# Fitting a nanobody to an arginine-rich helical surface

A surface that mixes arginines with leucine, alanine and methionine makes conflicting demands on a binder. Its nonpolar side chains invite burial, while the charges beside them need partners or access to water. The site considered here, on a GntR family transcriptional regulator from Alphaproteobacteria, posed this problem across a group of helices and an adjoining, highly charged loop. All structures and binding outcomes below were computed, and none was measured.

Target sequence: MARKQDPNGEKTRPDEISQRIMADINAGVLRRGEWLKQIDLERRYDCTRIKVRDALAYLHSKRLVEHIPNRGYRVPEPDAVRESEIGEVRALLEAHAAADVIDQATDGDVARLRELAEAFREAAFNGTSFSQIEANYAFHAVLYGFCRNAVLRELMLDMRQQGPAAPVGQWQTLAQLQRATQDHFDIVDAIEQRDLNLLRRRIMAHIAGERRQEEKTDDA

Starting nanobody: QVQLVESGGGLVQPGGSLRLSCAASGSISKFQVLGWYRQAPGEQRESVASMFLLGIIDYADSVKGRFTISRDNAKNTVALQMNSLKPEDTAVYYCHAARFIDGDELEYWGQGTQVTVSS

Backbone model:
């Protein structure tokens, strides 16, 4: 169980073109919803058709761009309703699984989770979108690994792969990355305290922060 | 600005029962967490019973099988039925509610109601 590798993580480092495309997306030069036409990218980056094709396929495998069959690739446009609905399902599943985390995690596991939270902090402030994805996945994969029900564990992992990757969604600002960083530490702290009620609340807060509501119409 | 007000506390003999009620000044349907905590003198506040989304309910090990949490959305109340009370259940009991906005947990607490179990 503890030896399972990141199912989405390949050890292949992103090539130069993938990094340039992602930088342009982050800078807003390539806008949300924009189609990423092969010819335009070849011209923009002065590179071959094969290099653009491979870069787009790589970014798609990381859910950083969308592929529409027979239409091509585009910069994802977040679907707030679908993301909210995914979050509701995740909250149910992960809050339920929290009991196994409390029951199964050792003090050594807590220390490992804290190291993974530190790795995410480093990626958030000094890394790339790619390292952020890897570090976040590593933290949550270990966390889900405590779930005794293998089908539930698989479902939780699948639900995290719905929709665009966080760097093109909920981690577009430093404040959003700071919040995600703090959420990981809050979760580890709850596990260290063996406080199931607190752990569930920290997980729910984390999921709510990932979906970030754009409207301020909620009443207290 | 939801206010929570507890009632139903009091003095009871060991083995007895009490029902605590928590009235909210507004709708409780928007809270993702509703629950009861307690604090005995010199101790930290501890969770007694919590109700999460879609029927997830937790009880502290010390009260499982004896306490039951419930809610009434129409009346905006949360209740704690306490049976087979023991002297160690003596504490101030607090109603708790939480909702999550932009990743922040907003918590609401009542002022507390005293429960005393004395032989």

Residues are numbered sequentially along each chain, not by an antibody convention. Edits always refer to the nanobody, and each variant was built from and compared with the incumbent, the best design up to that point.

In the starting model, the nanobody's CDR2 loop covered target L92, A95 and M204, and its framework Y37 hydrogen-bonded to target N197. Acidic side chains in CDR2 and CDR3 formed salt bridges with target R179, R200, R201 and R202.

## The CDR2 patch and the CDR3 tip

The first variant carried F52W. The original phenylalanine, in CDR2, lay against target N197, R200 and M204. With tryptophan there, the nanobody was predicted to bind more weakly. No reliable pose emerged, so the new contacts were unknown, though the larger ring may have been hard to fit against the helix.

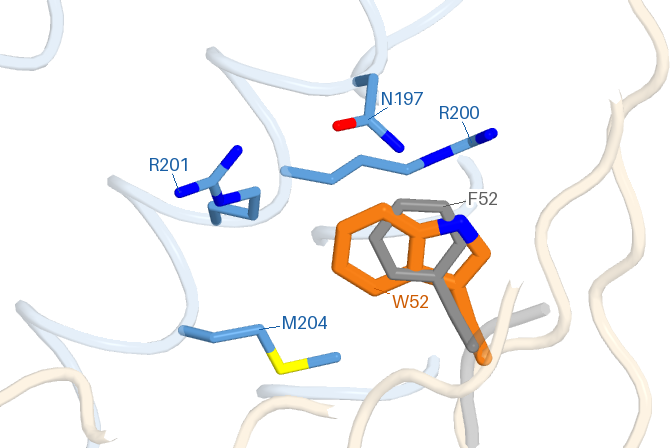
F52W beside target N197, R200, R201 and M204, with the old side chain in gray, the new one in orange and target residues in blue. Each close-up shows one of several predicted models, with close polar atoms joined by dashes; a bond that most other predictions lack is treated as absent in the text.

I56G removed a CDR2 side chain that had rested on target L92, A95, H96 and R200. Predicted affinity decreased. This variant also lacked a trustworthy pose. Glycine has nothing with which to cover a nonpolar patch, so the loss of the isoleucine's packing was the likely cost.

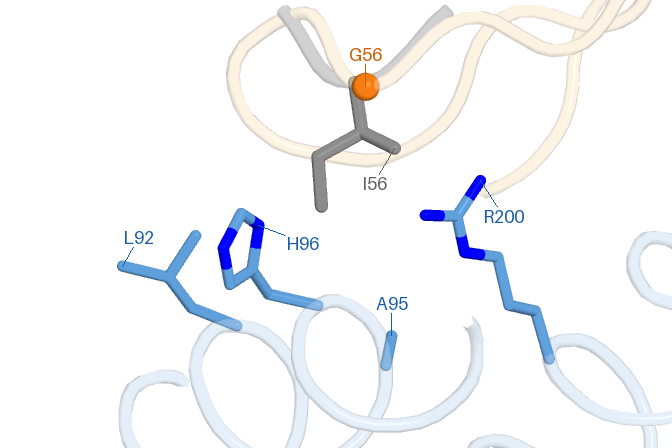
I56G with target L92, A95, H96 and R200.

At the tip of CDR3, D102G replaced an aspartate that had hydrogen-bonded to target R179 through its backbone. The edit was predicted to boost binding, and the variant became the incumbent. Glycine kept the same backbone bond, so the contacts alone did not explain the gain. The aspartate's charge had no salt-bridge partner, and glycine, which can adopt backbone angles unfavorable to other residues, may have let the turn settle more easily.

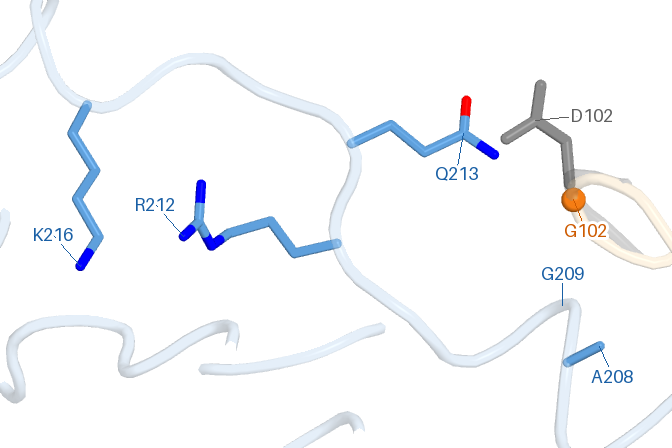
D102G with target A208, G209, R212, Q213 and K216.

## The helix bearing target N197 and M204

F52W was then tried alongside the new G102, in a model where the phenylalanine touched target N197 and R200. This time the edit was expected to reduce affinity sharply. Again the complex could not be placed with confidence, which suggested that the change in CDR3 had done nothing to accommodate tryptophan.

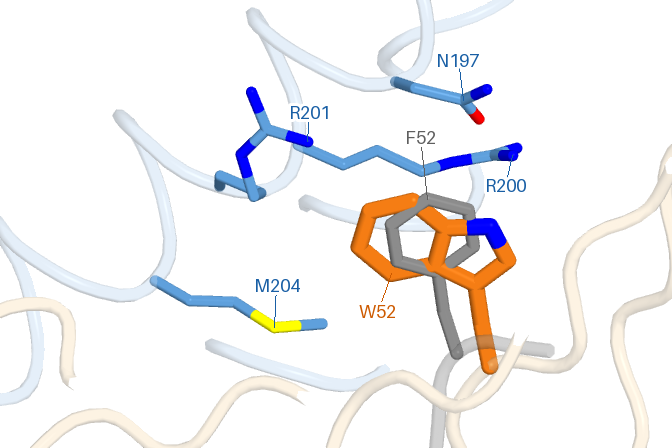
F52W in the G102 design, with target N197, R200, R201 and M204.

F52L put a smaller, aliphatic side chain in place of the same ring against target N197 and R200. It was predicted to diminish binding. The leucine reached target R200 and M204 but not N197. Elsewhere, nanobody S50 lost its hydrogen bond to target N197, while nanobody I101 gained contact with target E215. Hydrophobicity alone was apparently insufficient, and the size and flat shape of phenylalanine probably mattered.

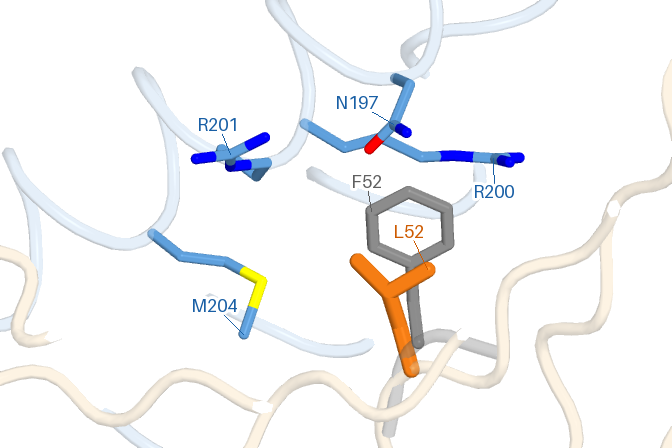
F52L with target N197, R200, R201 and M204.

One position along CDR2, L53P exchanged a leucine that lay across target A91, L92 and M204. Predicted affinity was essentially unchanged, and the incumbent stayed. Proline still met target L92 and M204 but no longer A91, and nanobody I56 slipped away from target A95. Proline restricts the backbone, and that rigidity may have offset the smaller contact surface.

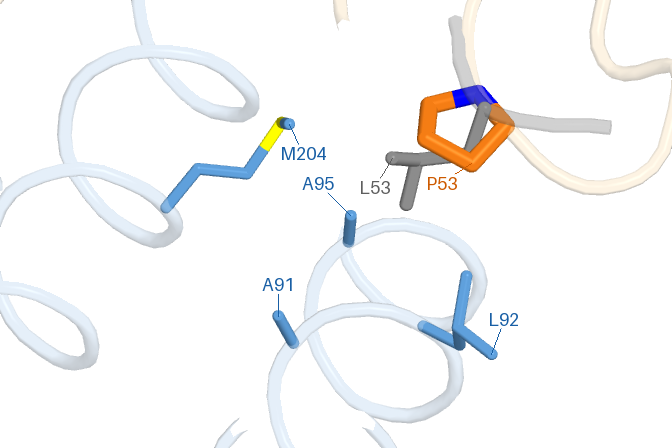
L53P with target A91, L92, A95 and M204.

In CDR1, V33R replaced a valine that only grazed target R201 and M204. The edit was predicted to destabilize the complex severely. No dependable pose was obtained, but a long, positive side chain next to target R201 would plausibly bring both crowding and repulsion. A residue that makes little contact can still have little room to grow.

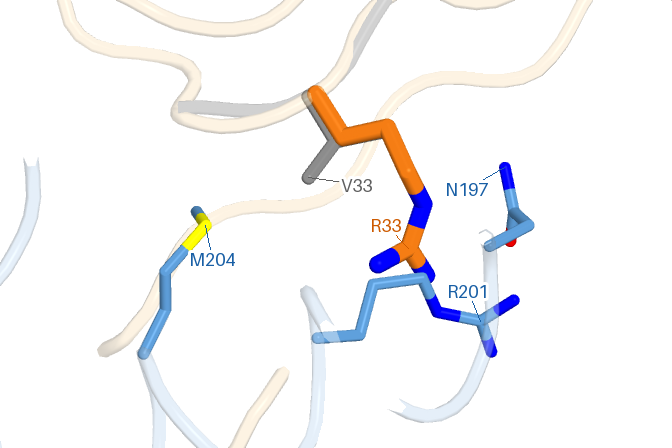
V33R overlaid on the incumbent's pose, with target N197, R201 and M204.

S50L, at the start of CDR2, replaced a serine that hydrogen-bonded to target N197. The variant was predicted to bind more tightly and took over as the incumbent. Leucine packed against that asparagine instead, and the nanobody's own H96, in CDR3, gained a hydrogen bond to target R201. An interface hydrogen bond often does little more than replace one to water, so filling the space may have been worth more than keeping the serine's bond.

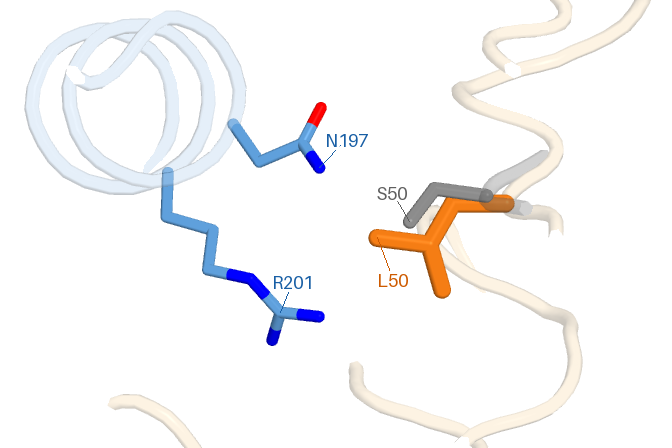
S50L with target N197 and R201.

## The loops flanking target R201 and M204

V33I/L106Y enlarged a CDR1 valine that now rested on target R201 and a CDR3 leucine that just brushed target K216. The pair left predicted affinity about where it was and was not kept. Isoleucine stayed against target R201, while tyrosine found no lasting partner. Nanobody Q32 gained contact with target M204 as nanobody F52 lost it. The added bulk seemed only to redistribute the packing, although opposing effects of the two edits could not be excluded.

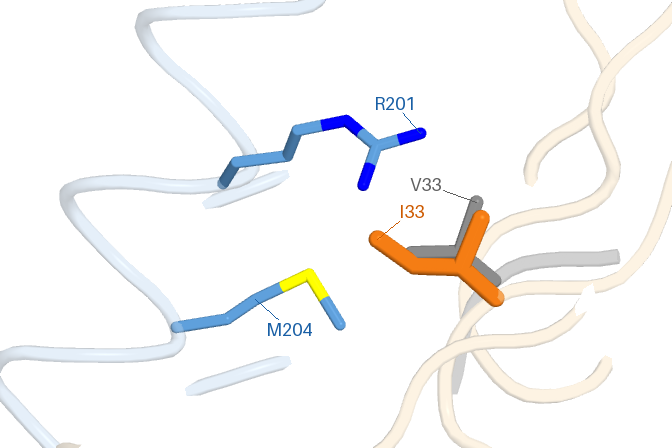
V33I with target R201 and M204.

L53P was next made in the incumbent containing L50, where the leucine at 53 still covered target A91, L92 and M204. Predicted affinity fell steeply. Proline retained only target M204, and nanobody D58 gained a hydrogen bond to target N197. Since the same edit had been neutral before S50L, the leucine at 50 may have left CDR2 less able to adjust around a rigid residue.

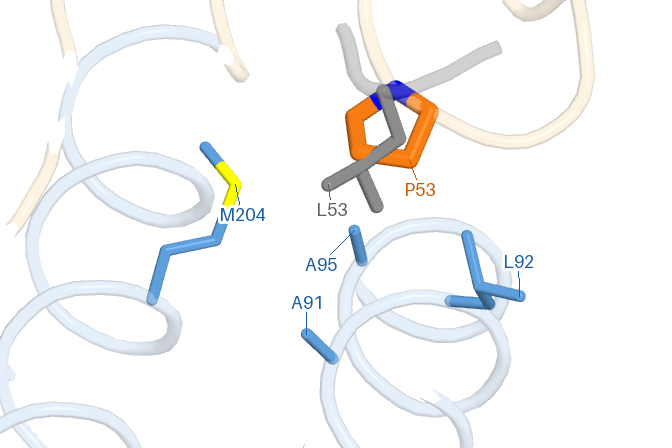
L53P in the L50 design, with target A91, L92, A95 and M204.

The same incumbent also received F52W, replacing a ring that lay on target N197, R200 and M204. The edit was expected to reduce affinity. In this model tryptophan kept those neighbors and added target R201, but nanobody D104 lost its salt bridge to target R179. The larger ring may have shifted the nanobody at the expense of CDR3. Touching more of the target locally did not make for a better predicted complex.

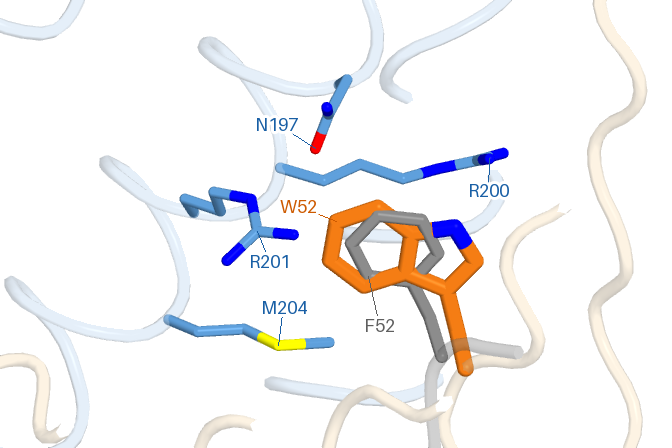
F52W in the L50 design, with target N197, R200, R201 and M204.

Near the base of CDR3, E107D shortened a glutamate that made only marginal contact with target R201. The variant was predicted to bind about as tightly as the incumbent, which was retained. Aspartate formed a salt bridge with that arginine. Such a pair may add little where water competes for the charges, and either acid appeared acceptable here.

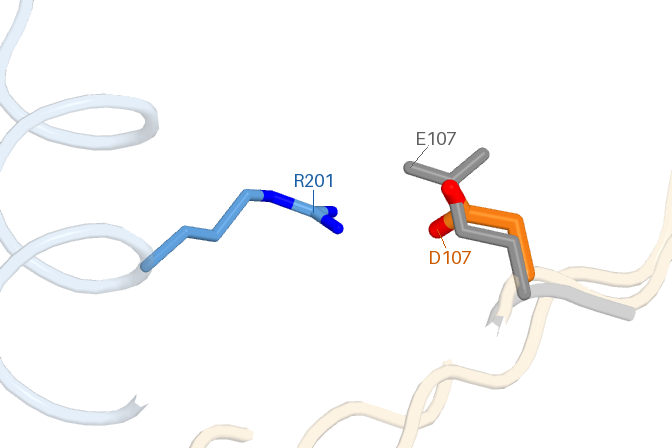
E107D with target R201.

L53P/L54G changed adjacent leucines in CDR2. The first covered target A91, L92 and M204, while the second had no persistent contact with the target. Together the edits were predicted to stabilize the complex, and this variant became the incumbent. Proline now preserved all of the first leucine's contacts, and glycine lightly touched target L92.

The comparison with L53P alone in the same background was informative. A neighboring glycine probably gave the backbone enough freedom to seat the proline on the nonpolar patch. L54G was never tried by itself, however, so it remained unclear whether proline contributed to the gain or was merely tolerated.

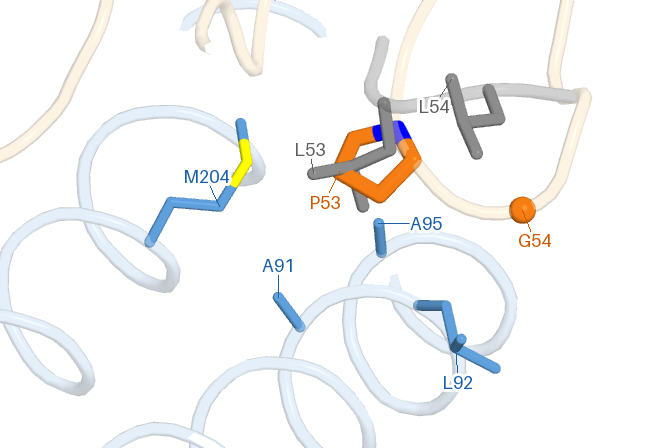
L53P/L54G with target A91, L92, A95 and M204.

## The charged rim

I101H/D104E altered CDR3 where both original residues lay against target K216, with the aspartate also forming salt bridges to target R179 and K216. Predicted affinity hardly moved, and the edits were not carried forward. Histidine hydrogen-bonded to target Q213, glutamate held no stable contact, and nanobody E105 gained packing against target R201. The new interactions may have balanced those lost, but neither edit's effect was isolated.

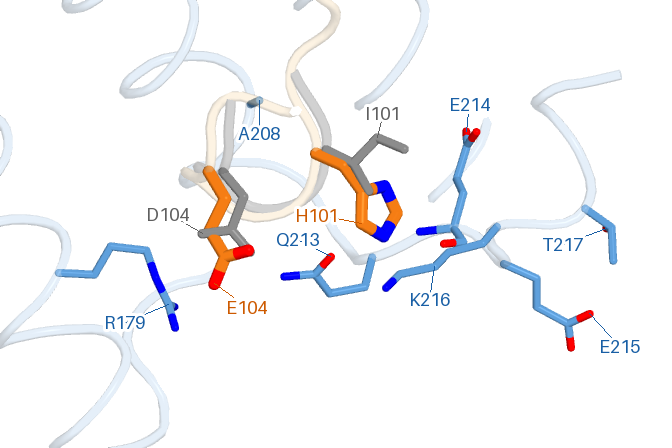
I101H/D104E with target R179, A208, Q213, E214, E215, K216 and T217.

D58Q/G103W replaced a CDR2 aspartate salt-bridged to target R200 and a CDR3 glycine whose backbone hydrogen-bonded to target R179. The pair was predicted to diminish binding greatly, so the incumbent stood. Glutamine hydrogen-bonded to target R200 and lay against target L196 and N197. Tryptophan kept the backbone bond, packed against target Q176, R179 and G209, and hydrogen-bonded to the backbone of G209.

Elsewhere, nanobody Y37 lost its hydrogen bond to target R201, nanobody H96 stopped packing on that arginine, and nanobody P53 left target A91. Losing a charge pair, wedging in a bulky ring, or both could have disturbed the central contacts, and the blame could not be assigned to either edit.

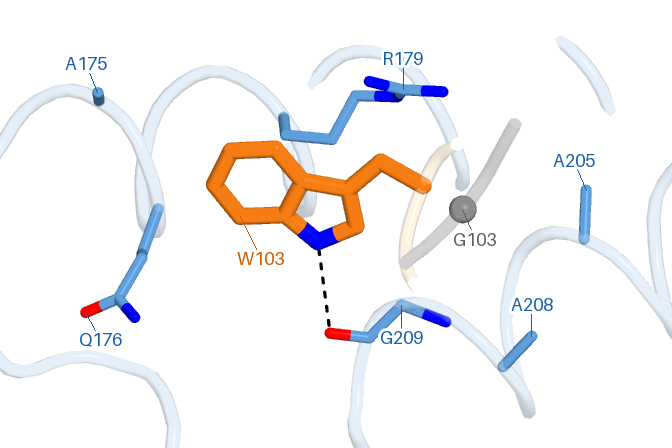
G103W with target A175, Q176, R179, A205, A208 and G209.

## The interface as a whole

The best design combined S50L, L53P, L54G and D102G. It was predicted to bind far more tightly than the starting nanobody, although confidence in its modelled interface was only moderate.

Final nanobody: QVQLVESGGGLVQPGGSLRLSCAASGSISKFQVLGWYRQAPGEQRESVALMFPGGIIDYADSVKGRFTISRDNAKNTVALQMNSLKPEDTAVYYCHAARFIGGDELEYWGQGTQVTVSS

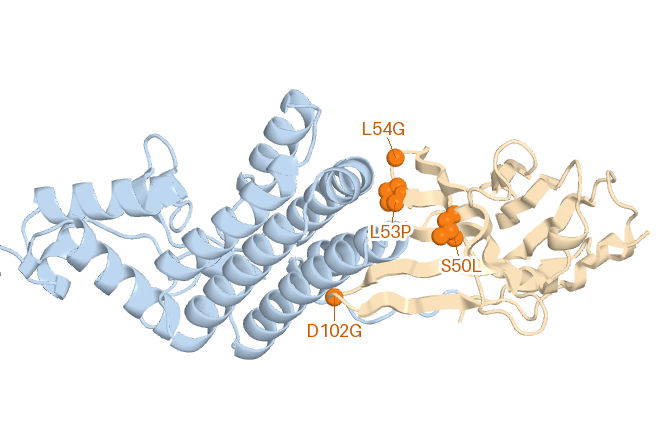
The whole final complex, with the target in pale blue, the nanobody in pale orange and the side chains that differ from the start as orange spheres.

The predictions favored well-fitted nonpolar side chains over the target's helices. On the nanobody, that meant leucine at 50, phenylalanine at 52 against target N197, R200 and M204, and isoleucine at 56 over target A95 and H96. Proline at 53, paired with glycine at 54, covered target A91, L92 and M204. Position 33 suited a compact hydrophobic residue beside target R201, and the unedited nanobody F100 lay across target R201, M204 and A205.

Around this core, the favored design supplied partners for the target's charges. Nanobody D58 met target R200, and nanobody D104 met target R179 and K216. Target R201 was held by nanobody Y37, H96, E105 and E107, while nanobody K30 and R99 paired with target D219. Glycines at nanobody positions 102 and 103 offered their backbone to target R179. Several of these contacts were never tested individually.

The predictions argued against tryptophan or leucine at nanobody position 52, glycine at 56, arginine at 33 and the D58Q/G103W pair. They also disfavored proline at 53 when leucines occupied both 50 and 54. Overall, they favored shape fit and flexibility in the turns over added bulk.